Biochemist: A phenylalanine on a strand is the only aromatic residue in this site, among methionines, prolines and charged loops. The target is a putative SnoaL-like aldol condensation-catalyzing enzyme from bacteria.

Its sequence is: MDTAATRVTITAFAALFYGQKDVRAAFSRYVAPDYVQHNPGIPDGRDAAIAALGPMFARPETSFEVRRILADGDHAVIHLHARSAPDERGGAVCDLYRLEGGLIVEHWDVMQPVPERAANANTMF

The starting minibinder, 65 residues long, is: MTLYEYLVNASDDEARQSMFQLAFQGPPYLPELAAEFIDEDGVTDREALFAHIDAVREARKEAKQ

Structure prediction before any mutation:
């Protein structure tokens, strides 16, 4: 996929997945059935991932704030602020996706919790 | 040491960091301490894990009073 097509697709996915927290809708529309997962806590495959992610996303306390979306060819990165509880500082997450034929076929992530103190005033976002 | 004992006794920053990673990465973040949340088939009981994290948050709040 070219960069423009990747950006359009991943942006639509992000609205459902992070914005609406609708894991089933987002994965059913935008994730390949046999997609490959690199997060050690999430299994391979679309249906297994929906089941694993469902409990976290069903919690009203869980929130995601998308800060930026970068696309380059068939890869995209979403930089976001995630929280699992209302009094939590949360963490920075970069979700990396590979797309093929309009579908997500592969996912990686890295994450870093927000510390109490920082050496600068810029935030992690 | 149990996951509960680890999280309750950690510094505030370490406990919050660990709870965040456990919530979004799951038991592989702390594989020995969080093994109790993984069943015989390798499936994580995420509802139990989140209930456990919530209990730790409450215990830490009470300890600061």
């Amino acid at each position: 996929m070219d960069t423009a097509a990747t950006r359009v697709t991943i942006t639509a996915f992000a609205a459902l997945f992070y914005g609406q927290k609708d894991v089933r809708a987002a994965f059913s529309r935008y994730v390949a059935p046999d997609y490959v997962q690199h997060n050690p806590g999430i299994p391979d495959g679309r249906d297994a991932a929906i089941a694993a992610l469902g409990p976290m996303f069903a919690r009203p306390e869980t929130s995601f704030e998308v800060r930026r979306i970068l696309a380059d060819g068939d890869h995209a990165v979403i930089h976001l602020h995630a929280r699992s509880a209302p009094d939590e500082r949360g963490g920075a997450v970069c979700d990396l996706y590979r797309l093929e034929g309009g579908l997500i076929v592969e996912h990686w992530d890295v994450m870093q919790p927000v510390p109490e103190r920082a050496a600068n005033a810029n935030t992690m976002f | 040491m149990t996951l509960y004992e680890y999280l309750v006794n950690a510094s505030d920053d370490e406990a919050r960091q660990s709870m965040f990673q456990l919530a979004f990465q799951g038991p592989p973040y702390l594989p020995e301490l969080a093994a109790e949340f993984i069943d015989e088939d390798g499936v994580t009981d995420r509802e139990a894990l989140f209930a456990h994290i919530d209990a730790v948050r409450e215990a830490r709040k009470e300890a600061k009073q």

How do the two meet?

Structural biologist: Every structure and outcome here comes from a predictive model, with no binding measurement behind it. Helix 2 of the binder sets F20 and F24 against the target's strands, where F24 reaches that phenylalanine, F64. Helix 4 runs past the target's P55, M56 and R59. This is our working design to begin with.

Biochemist: What does D13→E do in helix 2?

Structural biologist: D13 forms a salt bridge with the target's R89 and a hydrogen bond to the backbone of its E116. The substitution is predicted to be harmful. The variant cannot be placed reliably, so contacts do not reveal why a longer acid fares worse here.

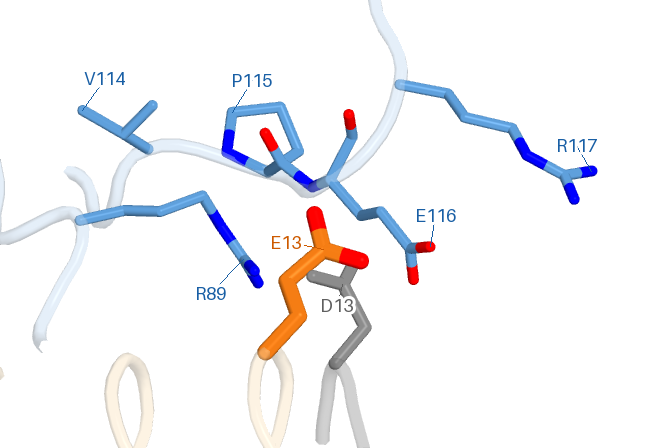
D13→E overlaid on the earlier pose, with the old side chain gray, the new one orange and target residues, including R89 and E116, blue. Throughout, dashed lines are the polar contacts of just the one model drawn; the description keeps to bonds found in a majority of the models.

Biochemist: What about F20→I, A23→L and F50→K together?

Structural biologist: F20 lies against the target's A82, G90, G91, M111 and P113, while nearby A23 only grazes its M56 and S84. F50, in helix 4, covers target P55, M56 and R59. This variant is predicted to bind worse, and its position is uncertain. Losing both rings may cost packing, and lysine may repel R59, but the effects cannot be separated.

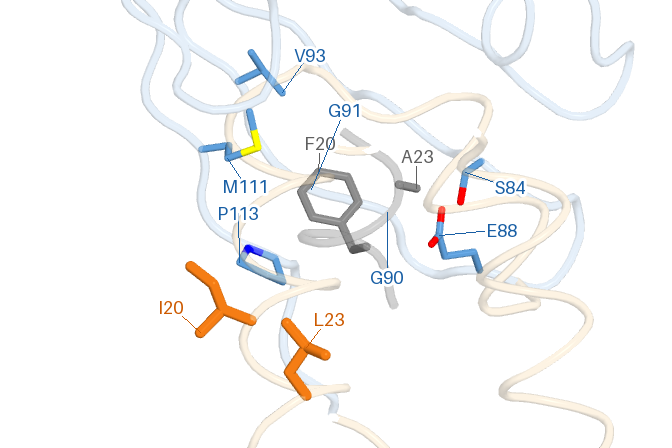
F20→I and A23→L overlaid on the earlier pose, near target S84, G90, M111 and P113.

Biochemist: And A23→L with F50→Y and D54→L?

Structural biologist: Besides those contacts of A23 and F50, this involves the salt bridge from D54, in helix 4, to the target's R59. The combination is predicted to be harmful, with no dependable binding geometry. Leucine cannot pair with arginine as an acid does, though added bulk at the other positions could also matter.

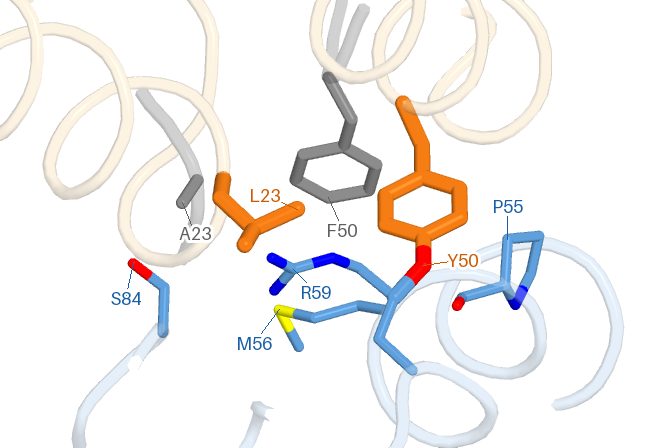
F50→Y and A23→L beside target P55, M56, R59 and S84.

Biochemist: How does R46→Y fare?

Structural biologist: From helix 4, R46 hydrogen bonds to the target backbone at G41 and A52 and rests against A52 and P55. With tyrosine, the design is predicted to bind worse. No clear pose emerges, but a rigid ring may be unable to reach the backbone as a flexible arginine can.

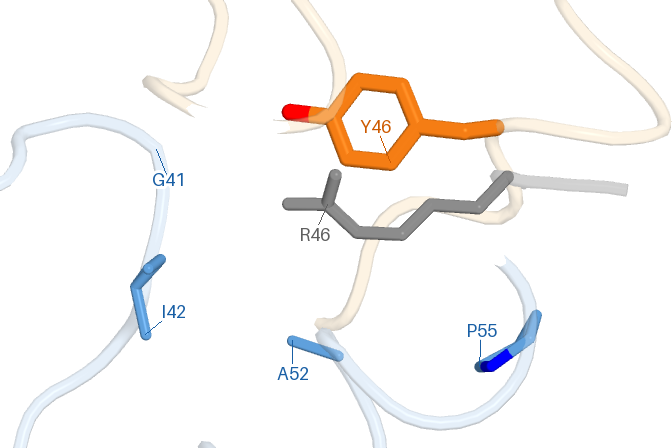
R46→Y among target G41, I42, A52 and P55.

Biochemist: Suppose F20→N comes with R46→M.

Structural biologist: F20 covers the target patch around G90 and M111, and R46 makes those backbone bonds. Together the substitutions are predicted to be harmful, and the binder's placement is unresolved. Either could be responsible, since asparagine offers little nonpolar surface and methionine's side chain cannot donate hydrogen bonds.

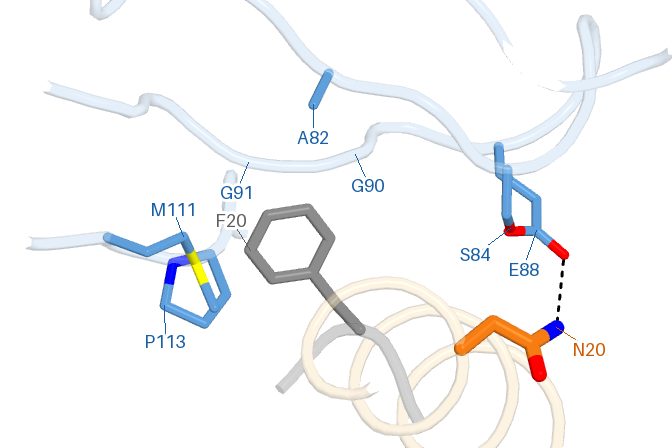
F20→N near target A82, G90, G91, M111 and P113.

Biochemist: What happens with Q21→I, R57→F and K61→T?

Structural biologist: Q21, in helix 2, touches the target's M111 and P113. In helix 4, R57 hydrogen bonds to target S84, touches A85 and pairs with E88, while K61 pairs with target D87. The variant is predicted to bind worse and lacks a trustworthy pose. Removing positive charges beside an acidic loop is a plausible cause, although no substitution is isolated.

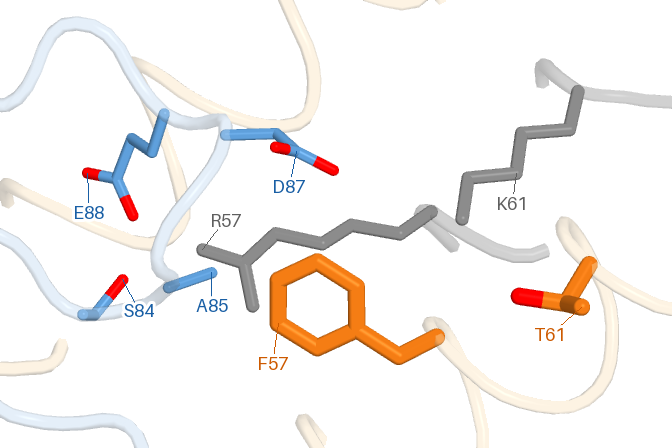
R57→F and K61→T alongside target S84, A85, D87 and E88.

Biochemist: What about R16→E?

Structural biologist: R16, in helix 2, sits close to another positive charge, the target's R89. The reversal is predicted to bind far better and becomes the working design. E16 lies against target E88 and R89 and hydrogen bonds to the backbone of R89. Elsewhere, F24 gains target T62 and F50 loses target P55. Relief of repulsion and the new bond probably outweigh having an acid near E88.

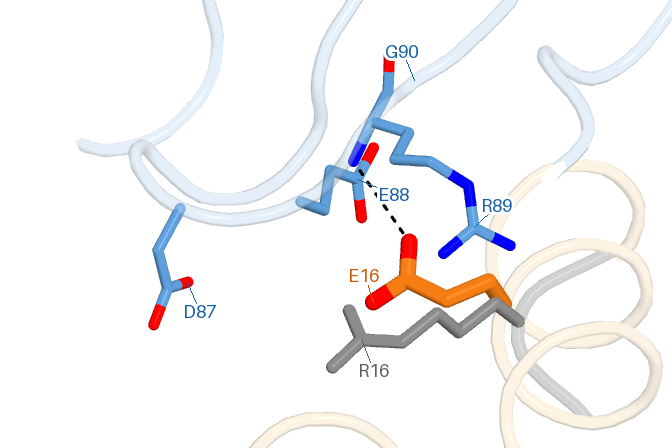
R16→E beside target D87, E88, R89 and G90.

Biochemist: On that background, what does D54→P do?

Structural biologist: D54 pairs with the target's R59, though it also lies near the target's acidic E61. Proline is predicted to be harmful. It still touches R59 but forms no salt bridge, and other contacts shift, with R46 losing its bond to target A52. The missing charge and strain in helix 4 may both contribute.

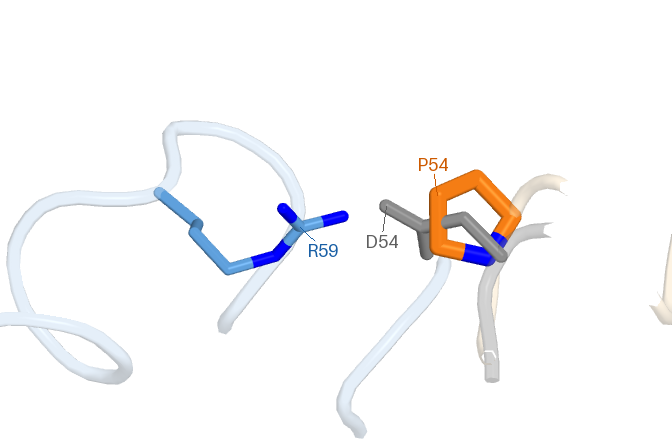
D54→P next to target R59.

Biochemist: And R57→N?

Structural biologist: Here R57 leans on the target's A85 and E88, forming a salt bridge with the latter. This variant is predicted to bind worse. N57 has no lasting contact, and the binder's K61 loses target D87, although E16 gains a salt bridge with target R89. A short, neutral side chain seems unable to hold this loop.

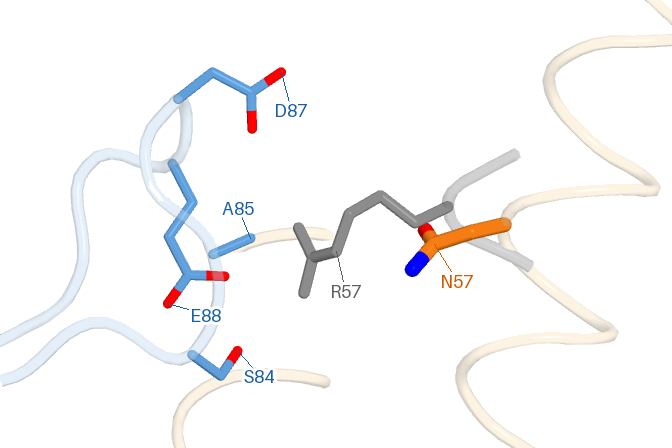
R57→N near target S84, A85, D87 and E88.

Biochemist: What follows from R46→V?

Structural biologist: R46 still bonds to the target backbone at G41 and A52 and touches P55. With valine, the design is predicted to bind far worse. Of those contacts only P55 remains, and the binder's neighbouring E47 loses its own contact with that proline. The likely problem is that valine has neither the reach nor a polar tip.

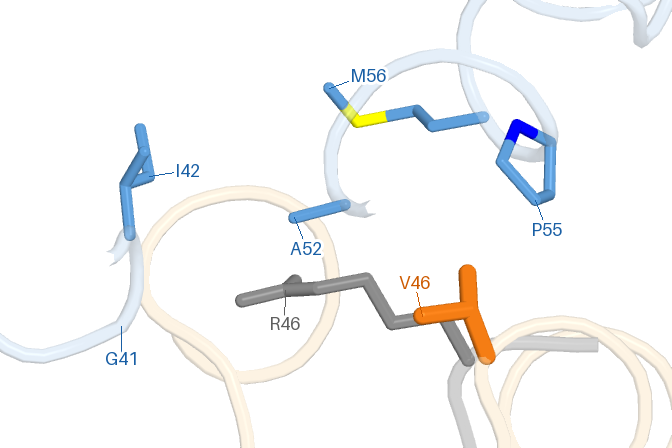
R46→V with target G41, A52, P55 and M56.

Biochemist: How about D13→E, Q21→R and P28→Q?

Structural biologist: D13 holds the target's R89 and E116, Q21 touches its M111 and P113, and P28, in a binder loop, rests on its P40 and G41. The set is predicted to be helpful, and all three enter the working design. E13 keeps its bonds and adds packing against E116, R21 retains P113, and Q28 hydrogen bonds to the backbone of P40. The binder's E16 also gains a salt bridge with R89. These polar contacts may explain the gain. Since D13→E alone is predicted to harm the starting design, it may depend on its surroundings or simply be offset by its partners.

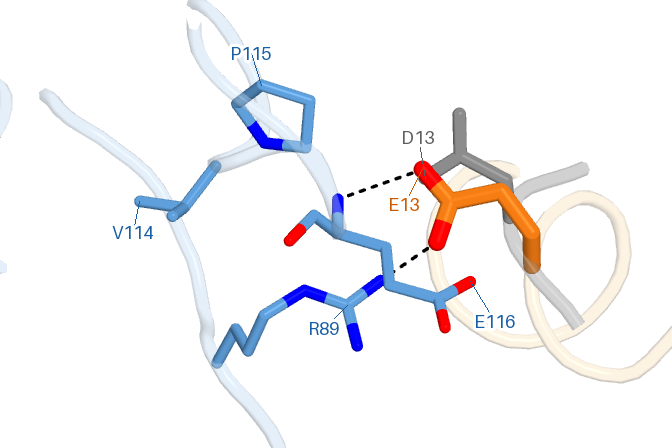
D13→E beside target R89, V114, P115 and E116.

Biochemist: What do M19→Y and R46→Q do together?

Structural biologist: M19, in helix 2, just brushes the target's E88. R46 now bonds to the backbone of target G41 and touches P55. This pair is predicted to bind better and is carried forward. Y19 settles against E88, while Q46 lies on target P55 and M56 and hydrogen bonds to the backbone of M56. The binder's Q25 gains a bond to the backbone of target M111. Glutamine may suit position 46 because it is both flexible and polar, unlike tyrosine, methionine or valine, but Y19 could equally account for the gain.

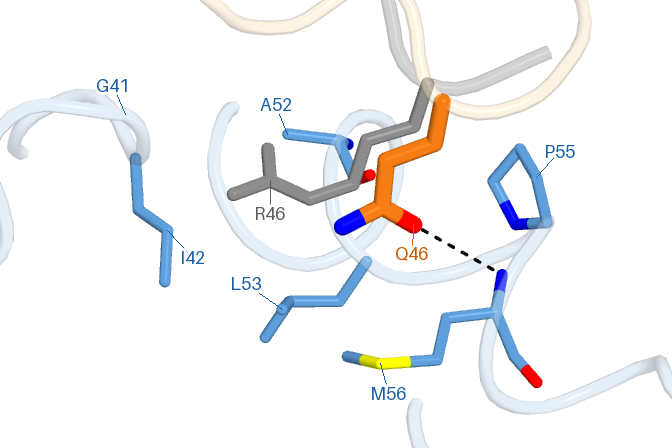
R46→Q among target G41, A52, L53, P55 and M56.

Biochemist: What does S11→D change?

Structural biologist: S11 sits in a binder loop with no persistent target contact. Aspartate there is predicted to be harmful. It makes no lasting contact either, so the interface offers no explanation.

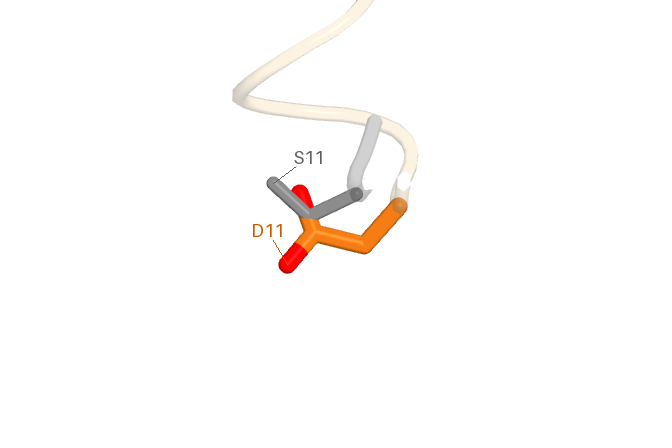
S11→D, with no target residue close enough to draw.

Biochemist: And E5→D with H52→L?

Structural biologist: Neither E5, in helix 1, nor H52, in helix 4, steadily engages the target. The variant is predicted to bind worse. The replacements also stay out of contact, while Y19 loses target E88. An indirect effect on the binder's helices is possible, as aspartate favors helix less than glutamate, but that is conjecture.

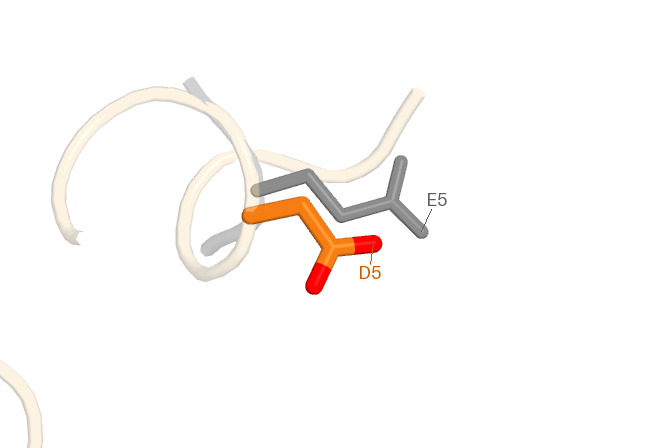
E5→D, with no target residue near enough to show.

Biochemist: How does I38→L fare?

Structural biologist: I38 is a binder loop residue with no regular partner on the target. Leucine is predicted to be harmless, leaving things about the same, and the working design keeps isoleucine. L38 finds no partner either. Q28 gains a hydrogen bond to target P40 while the binder's T44 loses one to target G41, changes that may cancel.

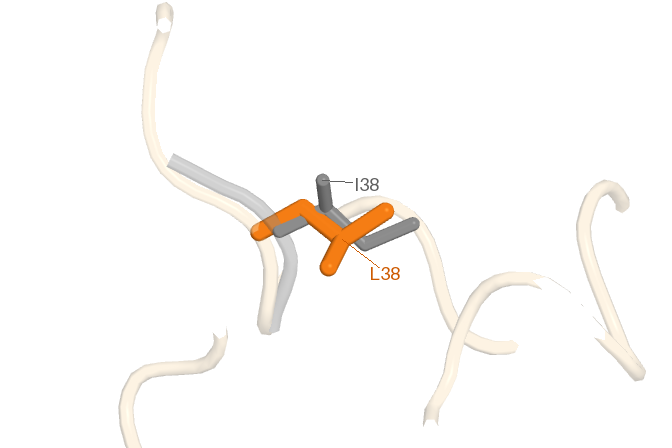
I38→L, with no target residue in drawing range.

Biochemist: What about A55→E?

Structural biologist: The binder's A55 lies in helix 4 without sustained target contact. With glutamate, the design is predicted to bind worse. E55 makes no stable contact either, and the cause remains unclear.

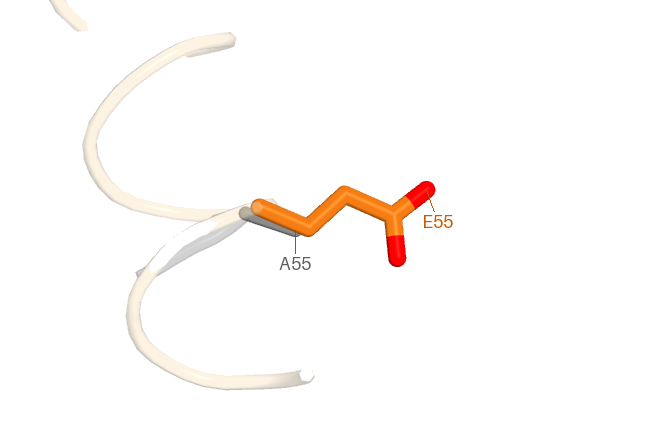
A55→E, with no target residue nearby to display.

Biochemist: Which design comes out best overall?

Structural biologist: The one carrying D13→E, R16→E, M19→Y, Q21→R, P28→Q and R46→Q. It is predicted to bind far better than the start, with a confidently modelled interface.

Its sequence is: MTLYEYLVNASDEEAEQSYFRLAFQGPQYLPELAAEFIDEDGVTDQEALFAHIDAVREARKEAKQ

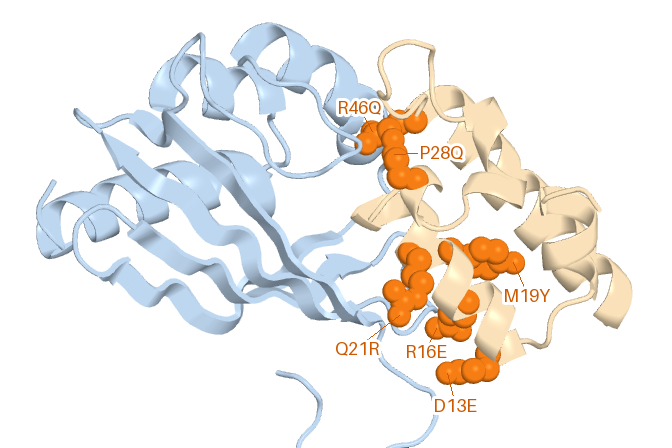
The whole final complex, with the target pale blue, the binder pale orange and side chains that differ from the start as orange spheres.

Biochemist: So what does this target want from a binder?

Structural biologist: The predictions favor an aromatic core, with binder F20 against the target's G90, G91, M111 and P113, F24 against its M56, F64 and A82, and F50 against its M56 and R59. That rests mainly on contacts, since F24 is never varied and the other rings change only in combinations.

Around the core, they favor complementary charges: acids at binder positions 13 and 16 facing target R89, an acid at 54 facing target R59, and arginine at 57 reaching target E88. Glutamate at 16 is the clearest single gain. Binder position 46 appears to need a long, flexible hydrogen bond donor for the target backbone, either arginine or glutamine, the latter seen only alongside Y19.

They disfavor a positive charge at binder position 16, valine or tyrosine at 46, proline at 54 and a short neutral residue at 57. Even away from the interface, acids at binder positions 11 and 55 are predicted to be harmful.